The starting design is a 63-residue minibinder modelled against a bacterial soluble P-type ATPase. Its N-terminal strand pairs with a strand of the target, and its two helices lie against the adjoining loops and helix.

Target sequence: MIRIEIPGTGPVNIQNVIFDYNGTIAADGCLLDGVGPAMNRLAHRLDFHVVTADTFGSVREQLEGVKAEVVLISNQEQDQKKLDVLKHIGSETTMAVGNGVNDALMLKHARLGVAVLGEEGMALPALMSADVMIRHILDLFAFFENPKRLIATLRN

Starting design: SIRFYAESPQDRIDFIEQQGKQLVKDVISKIKNSKDKEEALKEIEKDISDYKEMLKEIHKQYQ

Predicted starting complex, target first:
């Protein structure tokens, strides 16, 4: 668990991080360099979750050796299914990370929503539903190592 | 670990069908694009094995 004191908002306790896969931590079905090692390095403090509609075989191959729980969903109603997964994990202790239209509900309802502007782009509904935007997925993991950057961005 | 979100029986059927349709697309693509038939067969057999393993994991999760 990571506790973040944000003036104006109060204490934010993050135990869980849920990621969308393609466009957030992966490109063209392939996990981005450095993401696996970063999750593994932080897995003693945080529980990592990945939600995706990608294929079982691809996900198993790409996330082999990565300390994360993976939840496969179907294509129908992905936005609602991602929200349901967030609620099952516990939205009050969860940071959600995404880039797409179907991430907007999850980003809005999480304790903290992070929109990622990566190589595949970022949908405006994701940006408008999030609390903060980042330009590089690895900067997310840097927040946990130096939370003062996140506090400065989110304070009133 | 890998889990499935398919709360209703219909959701599970839809999920299995979608994954199966993607398997067929991948097999067709490998047949069309392959210059080495033995390598393509090995890749296709792996795809089929992955799909079978997925079915076993879904069965375990919803028993």
């Amino acid at each position: 668990m990571i506790r973040i004191e944000i003036p104006g908002t109060g204490p934010v306790n993050i135990q869980n991080v849920i990621f969308d896969y393609n466009g957030t931590i992966a490109a063209d079905g392939c996990l981005l360099d450095g993401v696996g090692p970063a999750m593994n390095r932080l897995a003693h403090r945080l529980d990592f979750h990945v939600v995706t509609a990608d294929t079982f075989g691809s996900v198993r191959e790409q996330l082999e050796g990565v300390k994360a729980e993976v939840v496969l969903i179907s294509n129908q109603e992905q936005d609602q299914k991602k929200l349901d997964v967030l609620k099952h994990i516990g939205s009050e202790t969860t940071m959600a990370v995404g880039n797409g239209v179907n991430d907007a509900l999850m980003l809005k309802h999480a304790r903290l929503g992070v929109a990622v502007l990566g190589e595949e782009g970022m949908a405006l509904p994701a940006l408008m539903s999030a609390d903060v935007m980042i330009r590089h997925i690895l900067d997310l993991f840097a927040f946990f190592e130096n939370p003062k950057r996140l506090i400065a961005t989110l304070r009133n | 670990s890998i889990r499935f979100y398919a709360e209703s029986p219909q959701d599970r059927i839809d999920f299995i069908e979608q994954q199966g349709k993607q398997l067929v697309k991948d097999v067709i693509s490998k047949i069309k694009n392959s210059k080495d038939k033995e390598e393509a067969l090995k890749e296709i057999e792996k795809d089929i094995s992955d799909y079978k393993e997925m079915l076993k994991e879904i069965h375990k999760q919803y028993q």

The backbone of binder Ser1, Arg3 and Tyr5 hydrogen-bonds to that of target Val70 and Leu72. Binder Ile2, Phe4, Glu53, Met54 and Glu57 surround target Phe56, while binder Phe15, Gln18, Gln19 and Gln22, on the first helix, meet the target's loops. All structures and binding effects are computed, not measured. Each step makes substitutions in the best binder so far, called the reference.

Step 1 introduces Ile2→Glu + Asp14→Leu, and this variant loses heavily to the reference on predicted affinity. Ile2 rests against target Phe56, Arg60 and Leu72, whereas Asp14 only grazes target Gln76. The variant cannot be placed reliably. A charge among nonpolar side chains is a plausible cause, although the substitutions are not separated.

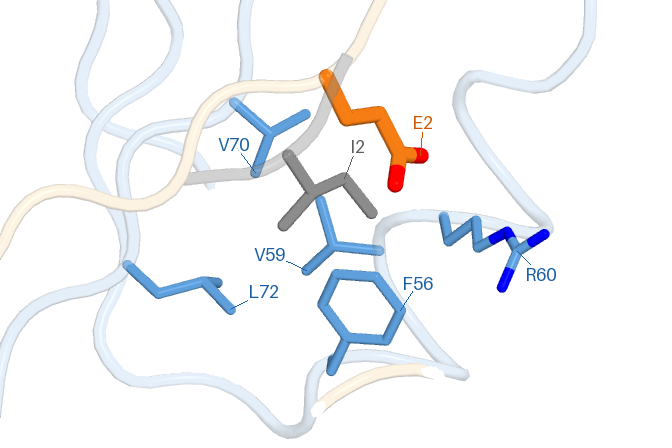
Ile2→Glu near target Phe56, Arg60 and Leu72, with the old side chain gray, the new one orange and target residues blue. In every panel, a dashed line is a polar contact in that particular model; a bond that most other predictions lack is treated as absent in the text.

In step 2, Ser49→Glu + Glu57→Gln is computed to be favorable. Position 49, on the second helix, has no lasting target contact in either form, and Gln57 lies against target Phe56 as the glutamate does. A neutral amide may suit the aromatic ring better, but the contacts do not show which substitution helps. This variant becomes the reference.

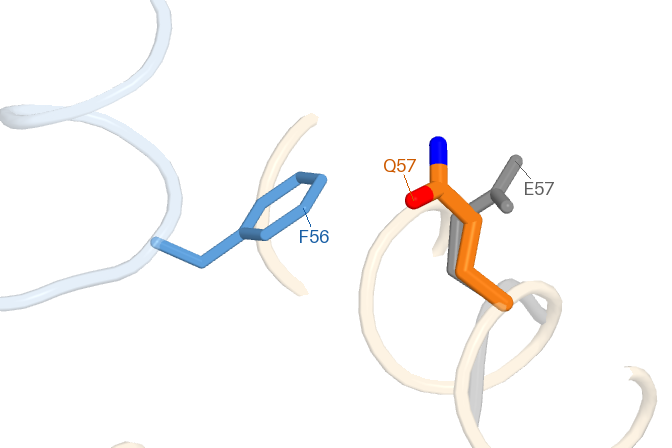
Glu57→Gln beside target Phe56.

For predicted binding, Gln19→Tyr in step 3 is harmful. Gln19 hydrogen-bonds to the backbone of target Asp54 and Phe56 and touches Thr55. Tyrosine leans on Phe56 and keeps only the bond to that residue, and binder Gln22 loses target Thr55. New contacts elsewhere, including a salt bridge from binder Asp11 to target Lys81, evidently do not compensate.

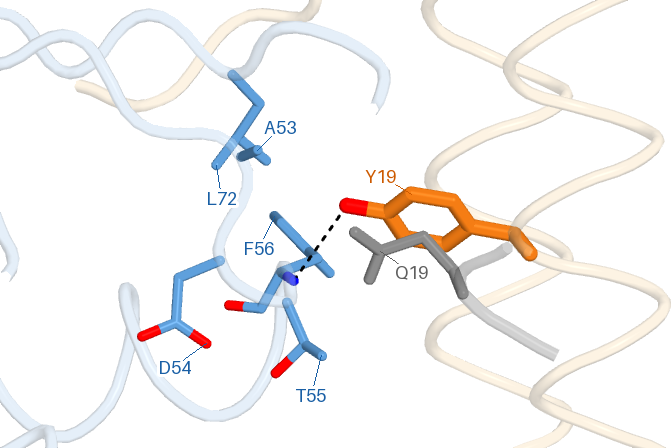
Gln19→Tyr with target Asp54, Thr55 and Phe56.

Against the reference, the Arg3→Ile + Gln57→Val variant of step 4 loses on modelled affinity. Ile3 preserves the strand pairing and adds packing against target Glu69 and Val71, and Val57 still meets target Phe56. These contacts leave the decline unexplained.

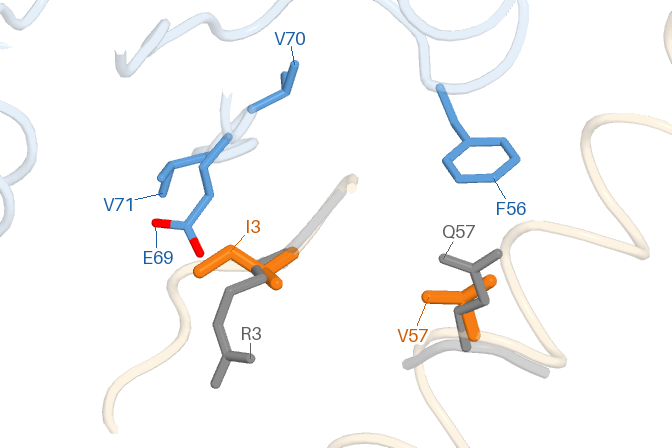
Arg3→Ile + Gln57→Val with target Phe56, Glu69 and Val71.

Step 5, Gln19→Leu, is predicted to be strongly unfavorable. No dependable binding mode emerges. Leucine is close to glutamine in size but cannot form its side-chain hydrogen bonds to target Asp54 and Phe56, suggesting that this stretch of backbone needs a polar partner.

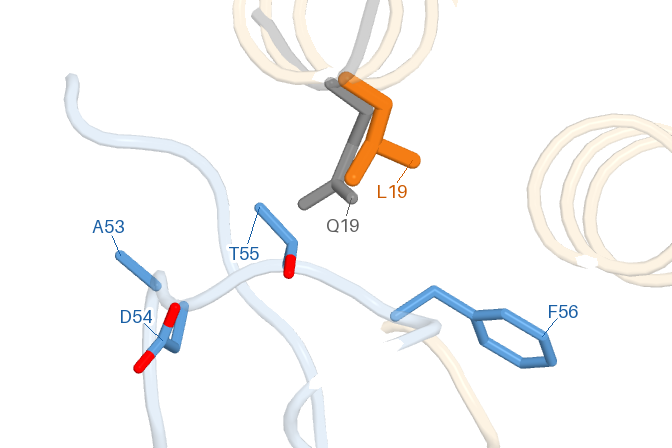
Gln19→Leu, overlaid on the reference pose, near target Asp54, Thr55 and Phe56.

In step 6, Phe4→Arg is very harmful to computed binding. The phenyl ring sits against target Phe56 and Leu72, and with arginine the binder's placement becomes uncertain. A charged, strongly hydrated group is probably a poor match for this hydrophobic surface.

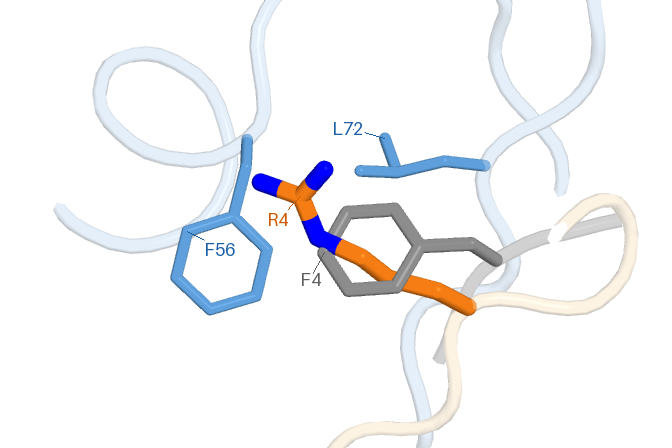
Phe4→Arg beside target Phe56 and Leu72.

The Ile2→Trp + Gln57→Trp variant of step 7 falls far behind the reference on predicted affinity. Both tryptophans keep the earlier contacts, with Trp2 also reaching target Val59 and Trp57 reaching target Leu72. However, binder Phe4 and Glu53 lose target Phe56, and binder Glu7 approaches the like charge of target Asp84. The large rings may crowd out existing packing, though neither can be blamed alone.

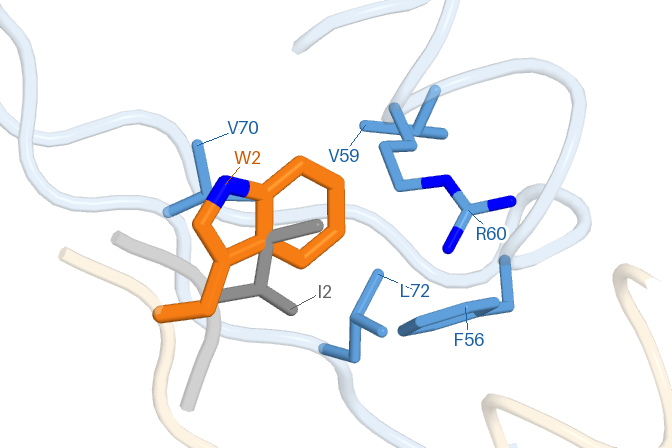
Ile2→Trp among target Phe56, Val59, Arg60, Val70 and Leu72.

In step 8, Gln19→Ser + Gln57→Phe is modelled as unfavorable. Ser19 makes no persistent target contact, and binder Gln22 leaves target Thr55. Phe57 stays against target Phe56, while binder Glu53 shifts from that ring to target Arg60. Serine is probably too short to replace the glutamine's hydrogen bonds, but Phe57 may also contribute.

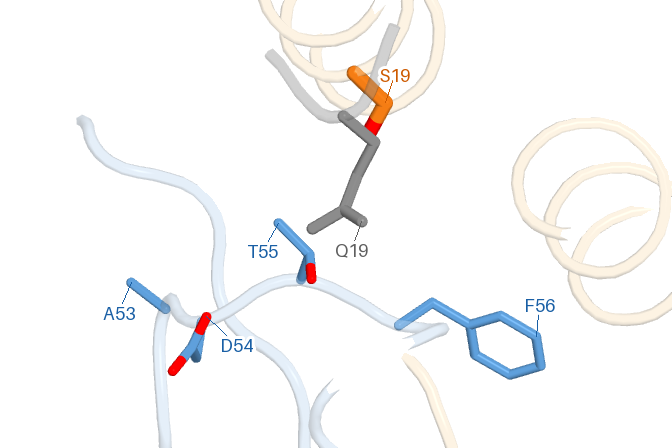
Gln19→Ser near target Asp54, Thr55 and Phe56.

For expected binding, Phe4→Leu in step 9 is detrimental. Leucine loses target Phe56 and only brushes Leu72, and a new salt bridge between binder Lys46 and target Glu61 does not make up the difference. Hydrophobicity alone seems insufficient here without the reach and flat face of the ring.

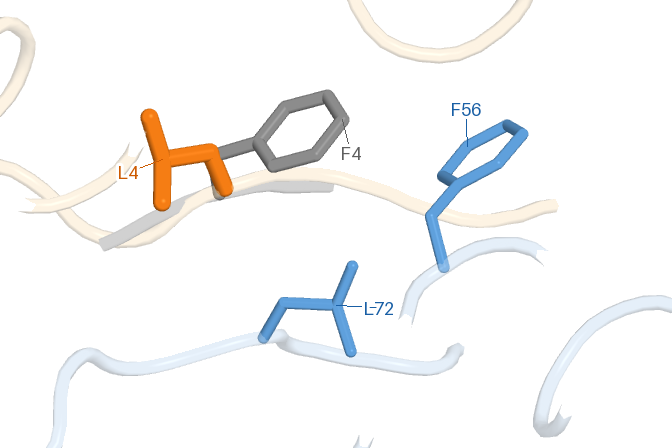
Phe4→Leu with target Phe56 and Leu72.

Step 10 tests Met54→Tyr, which loses to the reference on computed affinity by a wide margin. Met54 touches target Phe56 from the second helix, and the variant has no reliable bound arrangement. Flexible methionine may fit a space that a rigid, hydroxyl-bearing ring cannot.

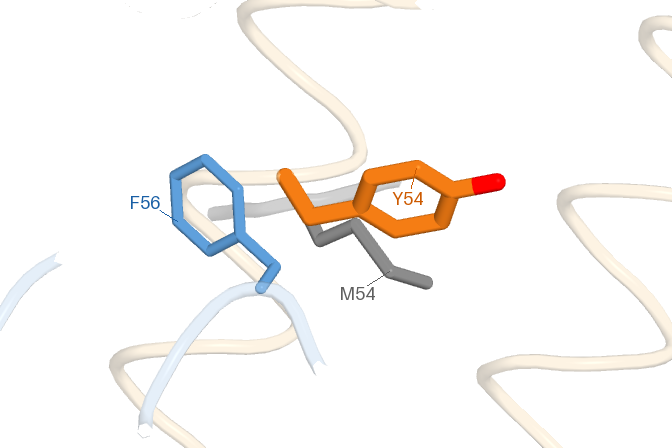
Met54→Tyr beside target Phe56.

In step 11, Arg3→Tyr has essentially no predicted effect, and the reference is kept. Tyrosine adds contact with target Val71 and retains the hydrogen bonds to Val70 and Leu72. Those bonds involve only backbone atoms, which may explain the tolerance, although the decline in step 4 cautions against assuming that any side chain will do.

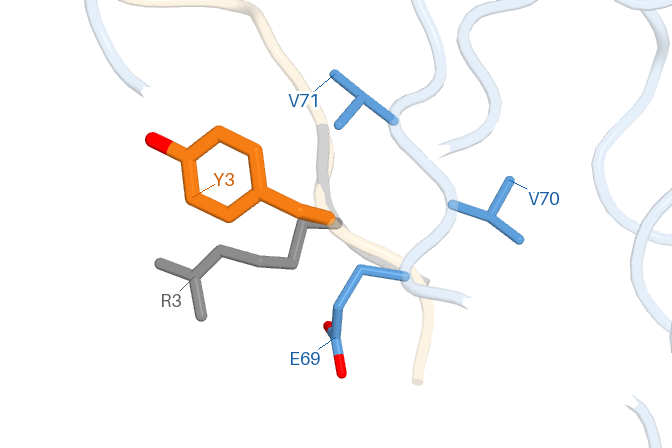
Arg3→Tyr along target Glu69, Val70 and Val71.

Ile2→Tyr + Asp50→Tyr, in step 12, severely harms modelled binding. In the reference, Ile2 nestles among target Phe56, Arg60, Val70 and Leu72, and Asp50 touches target Gly57 and forms a salt bridge with Arg60. The variant yields no trustworthy complex. Crowding at position 2, loss of the charge pair, or both could be responsible.

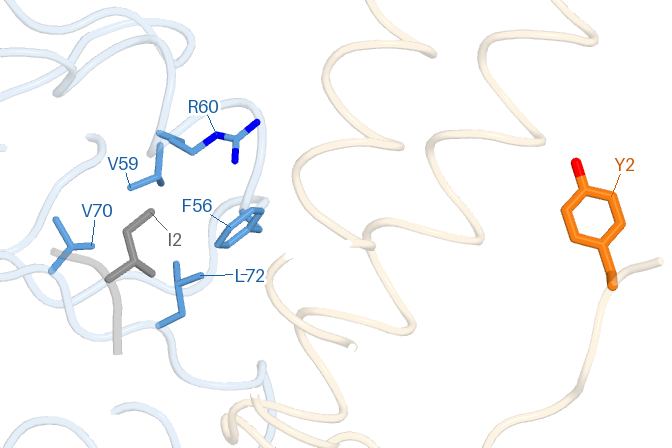
Ile2→Tyr, overlaid on the reference pose, among target Phe56, Arg60, Val70 and Leu72.

Against the reference, the Ile2→Val variant of step 13 loses on predicted affinity. Valine, one carbon smaller, still meets target Phe56 and Leu72 but no longer reaches Arg60 or Val70. It appears to underfill the site.

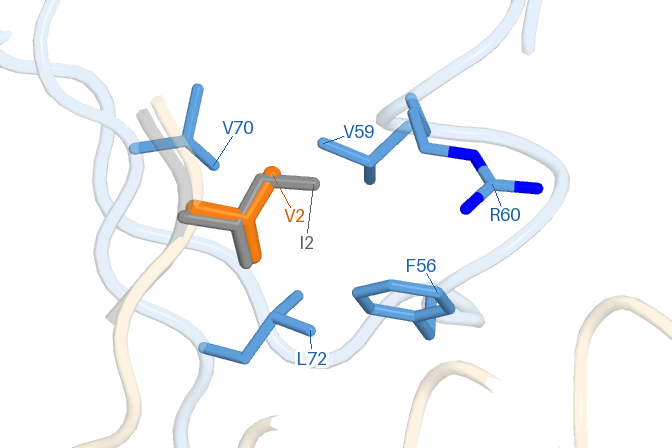
Ile2→Val with target Phe56, Arg60, Val70 and Leu72.

In step 14, Ile2→Phe + Arg3→His is computed to be unfavorable. Phe2 keeps the isoleucine's partners and adds target Val59, while His3 maintains the strand pairing and adds target Val71. The contacts offer no clear cause, although a ring at position 2 may simply fit less well than isoleucine.

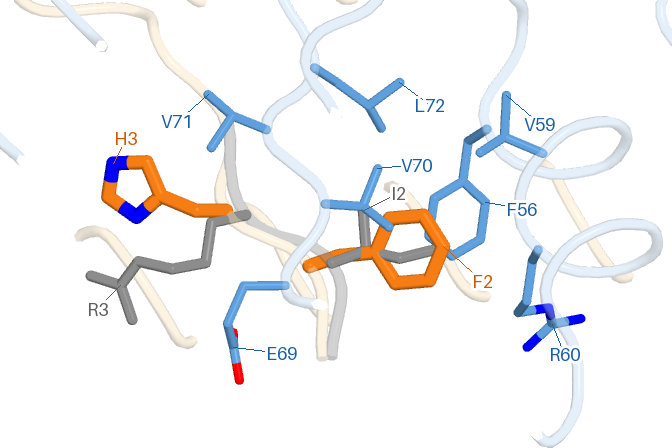
Ile2→Phe + Arg3→His with target Phe56, Val59, Val71 and Leu72.

For predicted binding, Tyr5→Leu in step 15 is beneficial. Tyr5, in the loop after the binder's strand, lies against target Ile73, Lys81, Asp84 and Val85 and hydrogen-bonds to Asp84. Leucine keeps only the Ile73 and Lys81 packing and the backbone bond to target Leu72. The lost contacts do not explain a gain, but a compact nonpolar side chain may settle more easily beside the paired strands. This variant becomes the reference.

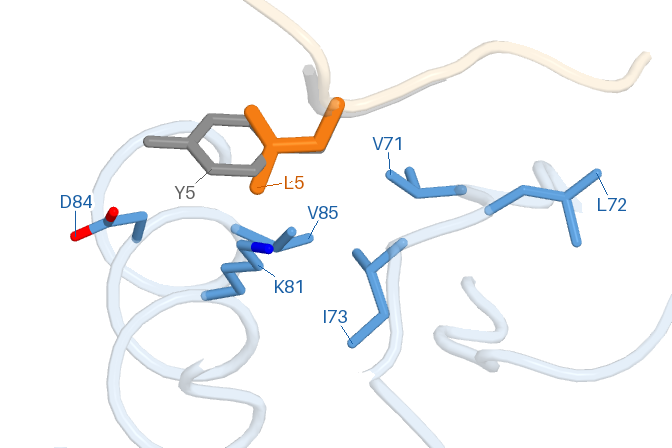
Tyr5→Leu near target Leu72, Ile73, Lys81, Asp84 and Val85.

The Asp50→Tyr + Met54→Leu variant of step 16 loses heavily to the new reference on expected affinity. Its position on the target is unresolved. The pair removes the charge that partners target Arg60 and reshapes a side chain touching target Phe56. Both variants containing Tyr50 fare very poorly, but neither isolates it.

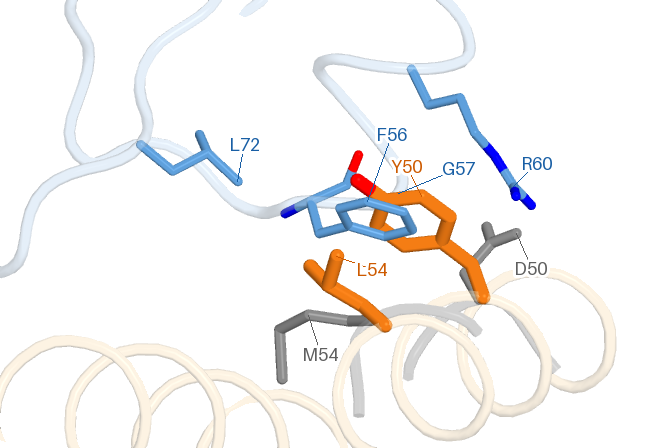
Asp50→Tyr + Met54→Leu, overlaid on the reference pose, near target Phe56, Gly57 and Arg60.

In step 17, Glu53→Asp has no appreciable computed effect and is not retained. The shorter acid gives up target Phe56 and instead lies against target Arg60, forming a salt bridge. The two interactions may be of similar value.

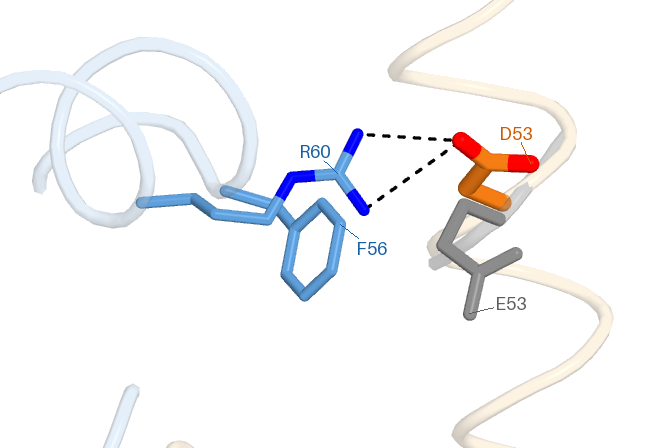
Glu53→Asp with target Phe56 and Arg60.

Gln19→Glu, in step 18, harms modelled binding. Glutamate touches target Thr55 and keeps the hydrogen bond to the Phe56 backbone, but loses the one to Asp54. An amide can both donate and accept hydrogen bonds, whereas a carboxylate only accepts, so the missing donor is a likely cause.

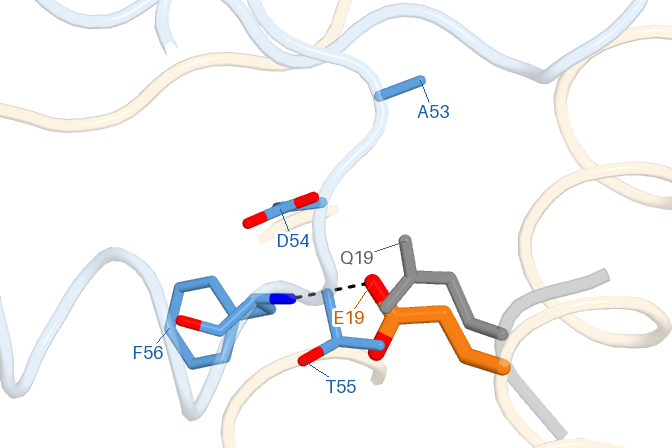
Gln19→Glu beside target Asp54, Thr55 and Phe56.

In step 19, the Gln18→Glu + Glu38→Lys variant roughly ties with the reference on predicted affinity and is not adopted. Glu18 keeps the packing against target Ser74 and Asn75 and the bond to the Asn75 backbone, and adds a further hydrogen bond to Asn75. Position 38 has no stable target contact either way. Binder Ile2 and Arg3 lose their packing against target Val70 and Val71, respectively, which may offset the added bond.

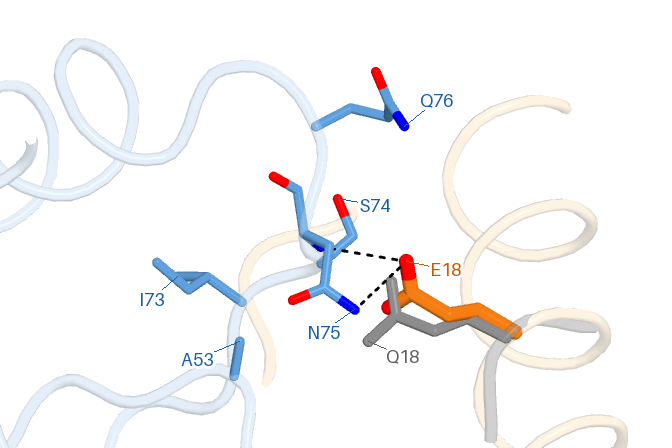
Gln18→Glu near target Ser74 and Asn75.

The best design overall carries Tyr5→Leu + Ser49→Glu + Glu57→Gln. It is predicted to bind far better than the starting design, and its interface is modelled with confidence.

Final design: SIRFLAESPQDRIDFIEQQGKQLVKDVISKIKNSKDKEEALKEIEKDIEDYKEMLKQIHKQYQ

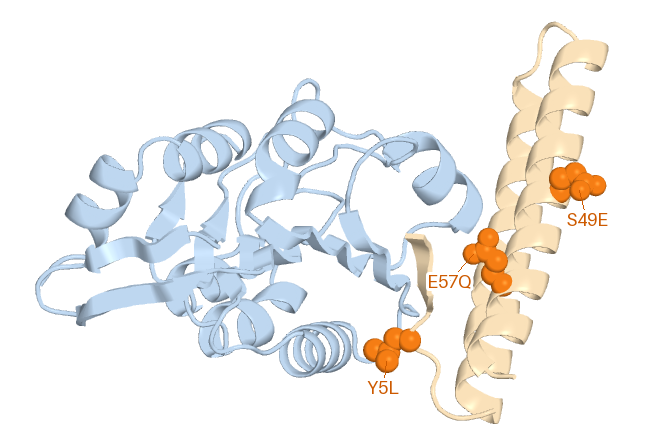
The final complex, with the target pale blue, the binder pale orange and the side chains that differ from the start as orange spheres.

The predictions favor a binder that pairs its strand with target Val70 and Leu72 and fits closely around target Phe56. On the binder, this means isoleucine at position 2, phenylalanine at 4 and flexible methionine at 54, with leucine preferred to tyrosine at 5. Position 19 favors glutamine, whose amide reaches the backbone of both target Asp54 and Phe56. Binder Asp50, opposite target Arg60, and the Glu49 and Gln57 combination also appear worth keeping, although that evidence comes only from paired substitutions. Binder positions 3, 18 and 53 tolerate some change. The predictions argue against charges at positions 2 and 4, smaller side chains at either, aromatic rings at 2, 50 and 54, and adding bulk merely to gain contacts.